Scientist: A methionine on a helix of our target, an EVE domain-containing protein from Rhodobacterales, offers a nonpolar foothold near a pair of arginines. The binder at this site is a nanobody, and both chains are numbered sequentially, without an antibody scheme.

The target is: MAKYWIGVAHRKQALSAKSVGFVALSHGKKSAVSKLSAGDGVIYYAPKTDFEGDAVQAVITLATITGTEIYERNMPDTDFRPWVIDATYEEISEIPIRPILESLSFVKDIRYWGMAFRRSQFEISEPDFHVLATAMRGQ

The starting nanobody is: EVQLQASGGGLVQAGGSLRLSCAASRSLASFDSTGWYRQAPGKQRELVASIFLFGGTEYPDSVKGRFAISRDNAENTVYLQMNSLKPEDTAVYYCNTLDEDNEEFWGQGTQVTVSS

Structure prediction before any mutation:
């Protein structure tokens, strides 16, 4: 059965992964992408544009895992060598998270909603994924 | 295997300030979040502040605007700046980290006592 995931990353990193067609999670850790299977859905949430950048607080990208093998990727302009898996990305709108928080079951306390995104990677329910995907698709 | 050393507690008059430090034995970039909790006698441990790897902070209303969490990745240290202290802030303060595998690591507490 397909699983559905939130990955937390800076907007710059999420867009870079989209432009190439891969997913990396948990700061490029091998074990993170090892949990992914072809057909899984992954939504990137970005708190900020980059390190010490502007606030974003939005879901940025919507991917479907297509790869069956994970591999290390050399990022040409950094020392960062994430473990990744191939993915395809839909064309969508970036959606601020605040207006939809009450519709997400994984947000336990609206007053402290940021605590729901304290992990760099976590699995969510299919209904929660569809709430986010519907908003991102403009539906 | 992860060691967290909290320090900076003490006795302070109401209205005063303290800065707590939590030194980590491992790079802060290896943790998804780092935070401060406190426990007063007879009460449950409560969140005071969290800071997340990719940005963002969370505070309960009781300290919002008075406390600020920050981190220094070069020193592997997380700070809690506590301003406008009140007697109800008296507690043992603990730092913790949450790694990418959802494991928590806790430091030893540091006592903060706010006198009227």
């Amino acid at each position: 059965m397909a699983k559905y995931w939130i990955g937390v990353a800076h907007r710059k990193q999420a867009l870079s992964a989209k432009s190439v067609g891969f997913v990396a999670l948990s700061h490029g850790k091998k074990s993170a992408v090892s949990k992914l299977s072809a057909g899984d859905g992954v939504i990137y949430y970005a708190p900020k544009t980059d390190f010490e950048g502007d606030a974003v607080q939005a879901v940025i990208t919507l991917a479907t895992i297509t790869g069956t093998e994970i591999y290390e990727r050399n990022m040409p302009d950094t020392d960062f060598r994430p473990w990744v898996i191939d993915a395809t990305y839909e064309e969508i709108s970036e959606i601020p998270i605040r207006p939809i928080l009450e519709s997400l079951s994984f947000v336990k306390d609206i007053r402290y909603w940021g605590m729901a995104f304290r992990r760099s990677q976590f699995e969510i329910s299919e209904p929660d994924f569809h709430v986010l995907a519907t908003a991102m698709r403009g539906q | 295997e992860v060691q967290l050393q909290a320090s900076g507690g003490g006795l302070v008059q109401a209205g005063g300030s303290l800065r707590l430090s939590c030194a980590a034995s491992r790079s802060l970039a290896s943790f998804d979040s780092t935070g401060w909790y406190r426990q007063a006698p007879g009460k449950q441990r409560e969140l005071v502040a969290s800071i997340f790897l990719f940005g963002g902070t969370e505070y309960p209303d009781s300290v919002k605007g008075r406390f600020a969490i920050s981190r220094d990745n070069a020193e592997n240290t997380v700070y809690l700046q506590m301003n406008s202290l009140k007697p109800e802030d008296t507690a043992v303060y603990y730092c913790n980290t949450l790694d990418e595998d959802n494991e928590e690591f806790w430091g030893q507490g540091t006592q903060v006592t706010v006198s009227s």

How do they meet?

Colleague: The binder's CDR2 covers that methionine, M115, and reaches the target's H10 and P47. CDR1 meets the target's R119 and S120, and CDR3 its K29, R118 and R119. All structures and binding outcomes here are computed predictions, not measurements.

Scientist: What happens with D32E in CDR1 and G55S in CDR2?

Colleague: The variant ranks far lower. In the parent sequence, our running best, D32 rests against the target's R119 and S120 and hydrogen bonds to both the backbone and side chain of S120. The binder's G55 only grazes the target's P47 and K48. The variant cannot be placed reliably, and the two mutations' effects cannot be separated.

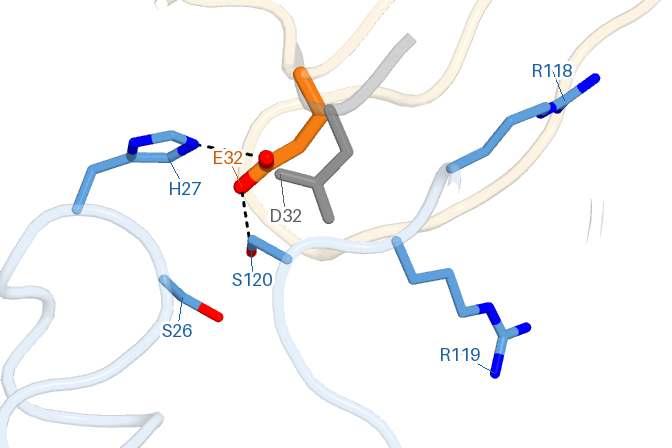
Binder mutation D32E, with the old side chain gray, the new one orange, and target residues including R119 and S120 blue. Dashes in these pictures mark polar contacts in a single prediction; the text goes by what most predictions agree on, which may be fewer bonds.

Scientist: And D32N alone?

Colleague: Predicted affinity falls sharply, and the binding geometry is uncertain. Asparagine keeps aspartate's size but loses its charge and replaces an acceptor oxygen with a donor group. That probably suits neither the hydrogen bonds to the target's S120 nor its positive R119.

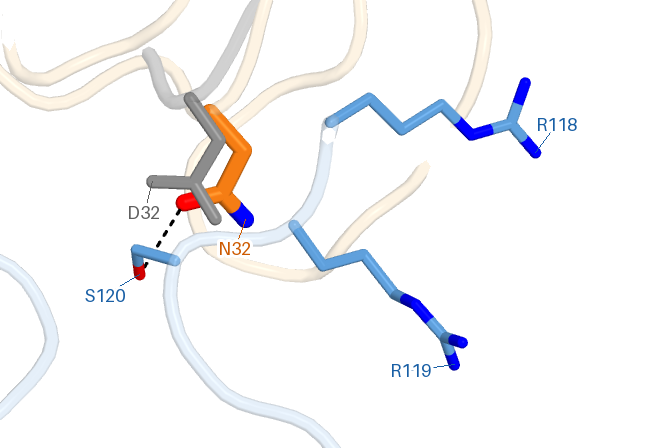
D32N beside the target's R118, R119 and S120.

Scientist: What about D32W?

Colleague: It is computed to be strongly unfavorable, again with no dependable placement. A bulky indole is unlikely to reproduce aspartate's compact hydrogen bonding, and D32 stays.

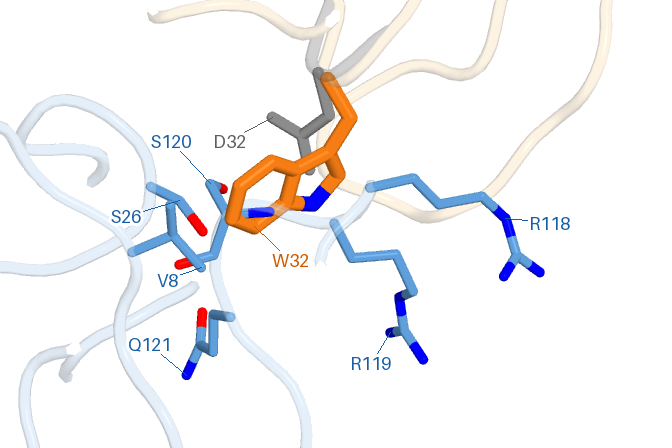
D32W laid onto the parent's pose, near the target's R118, R119, S120 and Q121.

Scientist: What does E100D do in CDR3?

Colleague: It is expected to enhance affinity and enters the parent sequence. The shorter acid keeps the salt bridge to the target's K29 but no longer touches S26, while the binder's L98 gains contact with the target's R119. Perhaps the shorter reach lets the loop settle better.

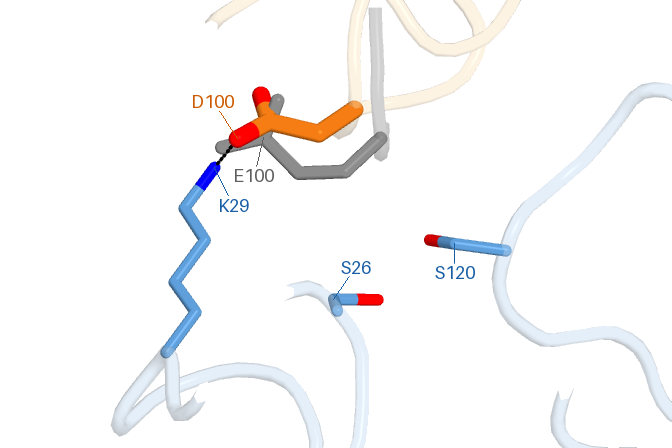
E100D with the target's S26, K29 and S120.

Scientist: How do F54Y and E58V fare together in CDR2?

Colleague: The variant ranks higher, so both carry forward. Like phenylalanine, Y54 lies against the target's V8, A9, H10, P47 and S120, with its backbone hydrogen bonded to H10. It adds a hydrogen bond to the backbone of the target's H27. V58 loses glutamate's bond to the target's G114 backbone but still touches Y112, G114 and M115, a largely nonpolar patch that may prefer an uncharged partner. This pair alone cannot show which mutation helps.

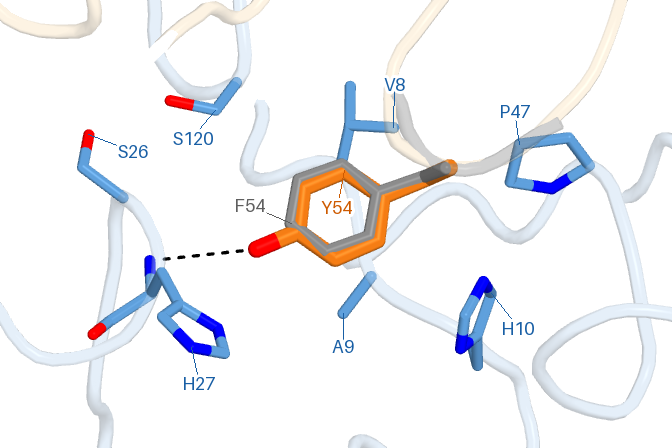
F54Y among the target's V8, A9, H10, H27, P47 and S120.

Scientist: Staying in that loop, what about F52I with V58T?

Colleague: Predicted affinity falls. The binder's F52 spans the target's G114, M115 and R118, whereas isoleucine touches P47 and R118. T58 also loses the target's G114. The binder's L47 and S50 pick up M115, and its E104 forms a salt bridge with R118, but these do not compensate. Losing the ring, adding a polar hydroxyl, or both could be responsible.

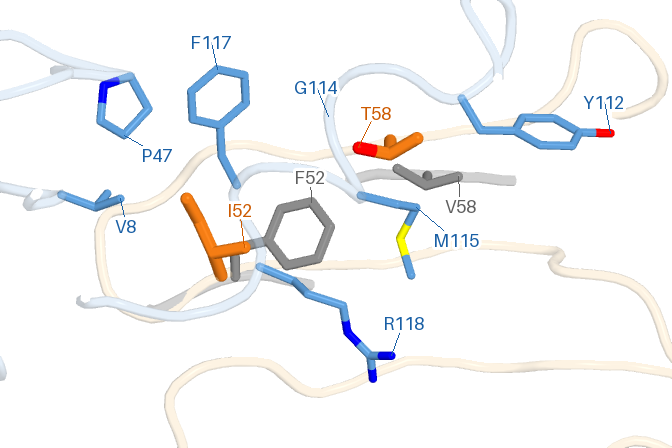
F52I and V58T with the target's P47, Y112, G114, M115 and R118.

Scientist: What does the reversal Y54F do by itself?

Colleague: The ranking is essentially unchanged, and the parent sequence keeps Y54. Phenylalanine occupies much the same place without the hydrogen bond to the target's H27. That bond therefore seems to add little, which points to E58V as the source of the earlier gain.

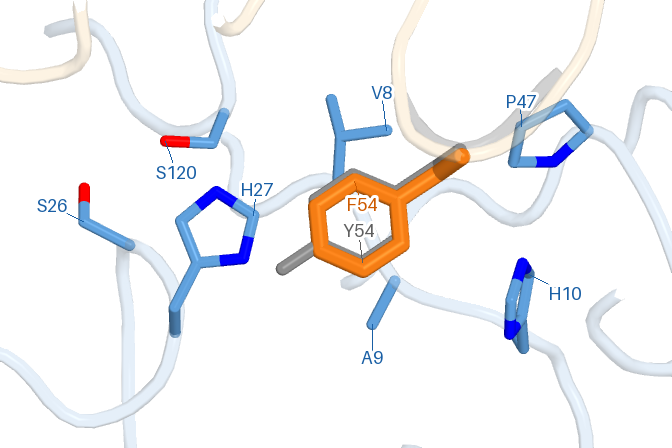
Y54F among the target's V8, A9, H10, H27 and P47.

Scientist: And V58L with N102W in CDR3?

Colleague: The pair is expected to reduce affinity greatly. L58 keeps the target's Y112 and M115 but loses G114. Where N102 touches only the target's R119, tryptophan also reaches K35 and Q121, hydrogen bonding to the latter's backbone. Extra contacts evidently need not help, and these do not explain so large a drop.

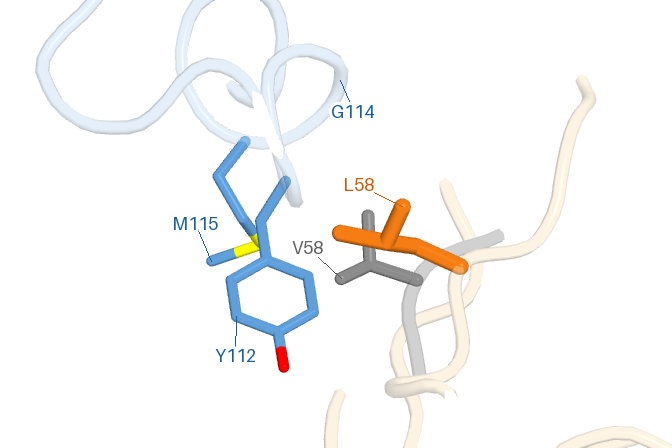
V58L beside the target's Y112, G114 and M115.

Scientist: What comes of Y54R and G55Q in CDR2?

Colleague: This variant ranks far below the parent sequence, with no trustworthy bound arrangement. Arginine puts a flexible, charged chain in place of the ring beside the target's V8 and P47, while glutamine adds bulk and restricts the backbone where glycine sits. Either might disrupt the loop.

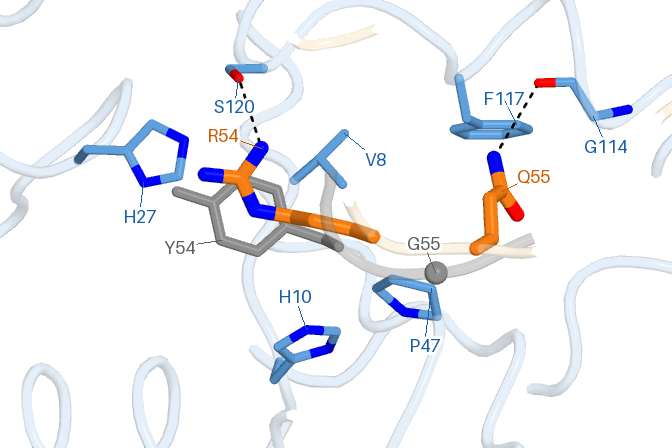
Y54R and G55Q with the target's V8, H10, H27 and P47.

Scientist: How about A29L and F31L in CDR1?

Colleague: Predicted affinity rises, and both join the parent sequence. Neither original residue touches the target consistently. The binder's L29 now reaches the target's F51, while L31 still has no stable partner there. Leucine against an aromatic ring is a plausible hydrophobic gain, though an effect of L31 on loop shape cannot be excluded.

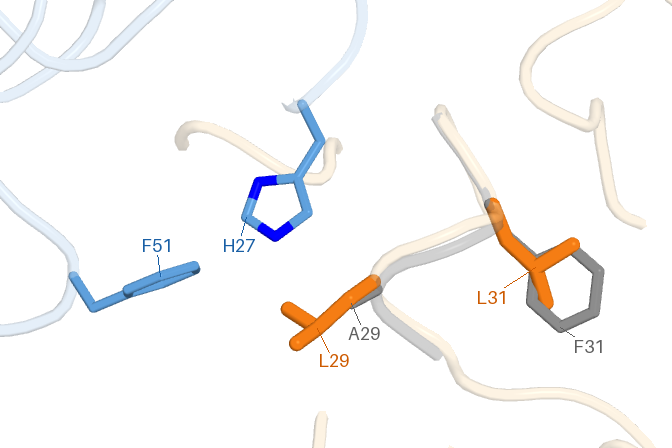
A29L and F31L with the target's H27 and F51.

Scientist: What do N102D and E103R do in CDR3?

Colleague: They are computed to be about neutral and are not kept. D102 turns asparagine's contact with the target's R119 into a salt bridge. Binder position 103 makes no lasting target contact with either charge.

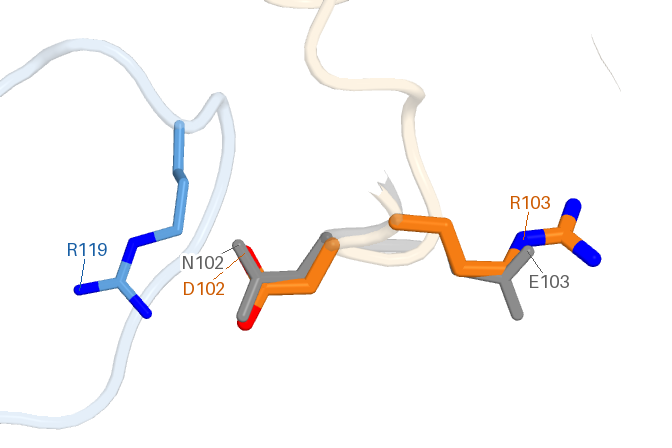
N102D and E103R with the target's R119.

Scientist: What if Y54F is combined with D100E?

Colleague: That is computed to be unfavorable. F54 again lacks the hydrogen bond to the target's H27. E100 still pairs with the target's K29, but the binder's neighboring D101 loses its own salt bridge to that lysine. Since Y54F alone is neutral in the earlier background, the longer acid is the likelier cause.

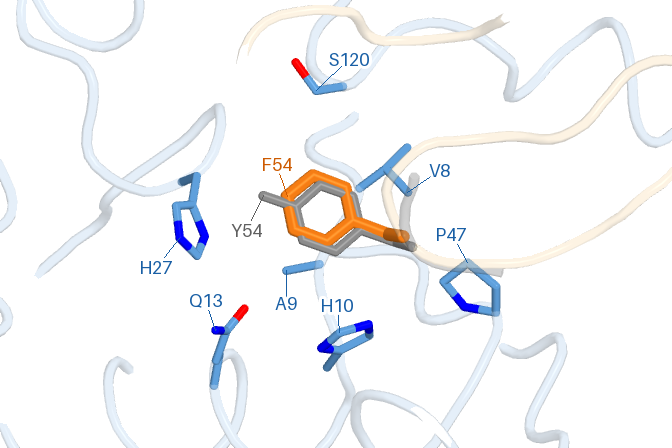
Y54F near the target's V8, H10, H27, P47 and S120.

Scientist: And N102D on its own?

Colleague: Predicted affinity holds level, so N102 stays. The salt bridge to the target's R119 forms again, suggesting that E103R is not masking a benefit in the paired variant. The cost of taking water away from the charges may cancel their attraction.

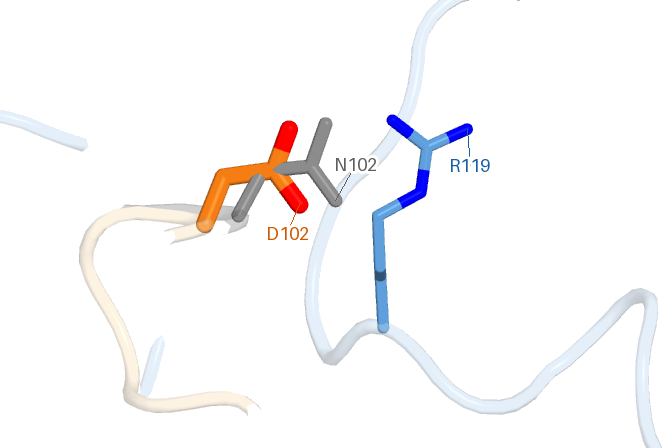
N102D beside the target's R119.

Scientist: How does Y54L with V58E compare?

Colleague: It ranks much lower. L54 keeps the backbone bond to the target's H10 but loses A9, P47 and S120, while E58 regains its bond to the target's G114. The binder's S50 and L53 gain contacts with M115 and H27 respectively, but its L29 leaves F51 and its D32 leaves R119. Losing the ring and returning a charge to the nonpolar patch may both contribute.

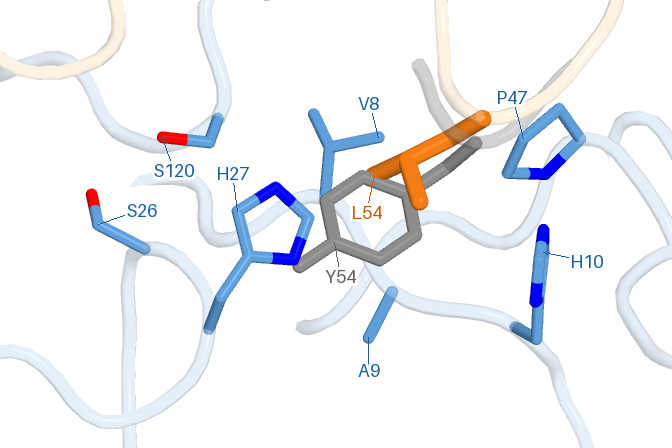
Y54L among the target's V8, A9, H10, H27, P47 and S120.

Scientist: What about S50P in CDR2 with L98M in CDR3?

Colleague: Together they are expected to reduce affinity. P50 sits against the target's M115, which serine only brushes, but the binder's V58 loses that methionine. M98 meets the target's R118 and R119 just as leucine does. Proline may distort the start of CDR2, although neither mutation is isolated.

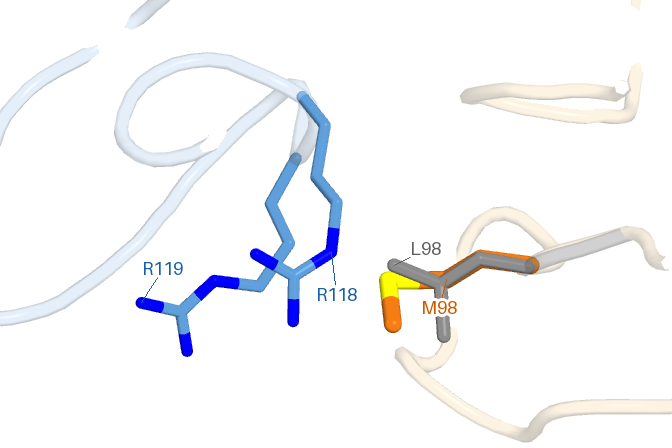
L98M beside the target's R118 and R119.

Scientist: And F52W in CDR2?

Colleague: Predicted affinity falls. Tryptophan touches the same target residues, G114, M115 and R118, and the binder's S33 gains R118. However, L29 loses the target's F51 and V58 loses its G114, suggesting that the larger ring shifts the nanobody's seating.

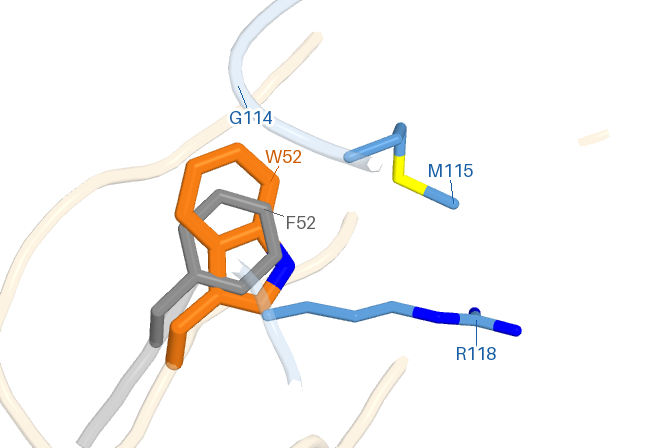
F52W with the target's G114, M115 and R118.

Scientist: Which design is best overall?

Colleague: The one carrying A29L, F31L, F54Y, E58V and E100D. It ranks far above the start, and its interface is predicted with confidence.

Its sequence is: EVQLQASGGGLVQAGGSLRLSCAASRSLLSLDSTGWYRQAPGKQRELVASIFLYGGTVYPDSVKGRFAISRDNAENTVYLQMNSLKPEDTAVYYCNTLDDDNEEFWGQGTQVTVSS

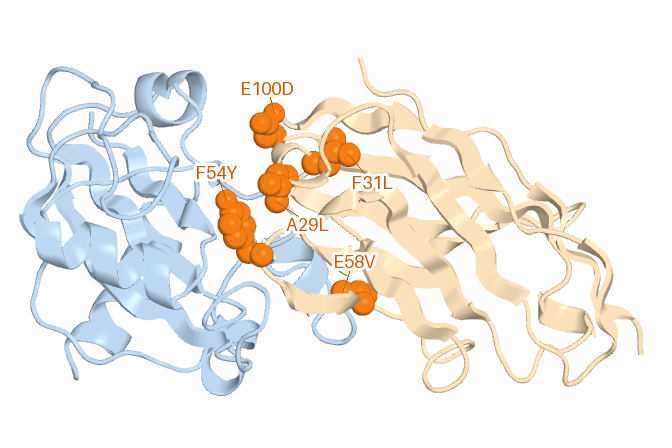
The whole final complex, with the target pale blue, the binder pale orange, and side chains that differ from the start as orange spheres.

Scientist: So what does this target want from a binder?

Colleague: The predictions favor short acids at two binder positions: D32 to hydrogen bond with the target's S120, and D100, alongside D101, to pair with its K29. In CDR2 they favor phenylalanine at 52 and a compact, nonpolar valine at 58 around the target's G114 and M115, plus tyrosine or phenylalanine at 54 against its V8, H10 and P47. Leucines at binder positions 29 and 31 are favored as a pair, with L29 reaching the target's F51, while L98 lies along its two arginines.

They argue against replacing D32, enlarging F52 or lengthening D100. Nonaromatic residues at 52 or 54, replacements for G55, proline at 50 and tryptophan at 102 also warrant caution, though that evidence comes only from paired mutations. An added hydrogen bond or salt bridge does not by itself raise predicted affinity here, so the fit of each side chain seems to matter more.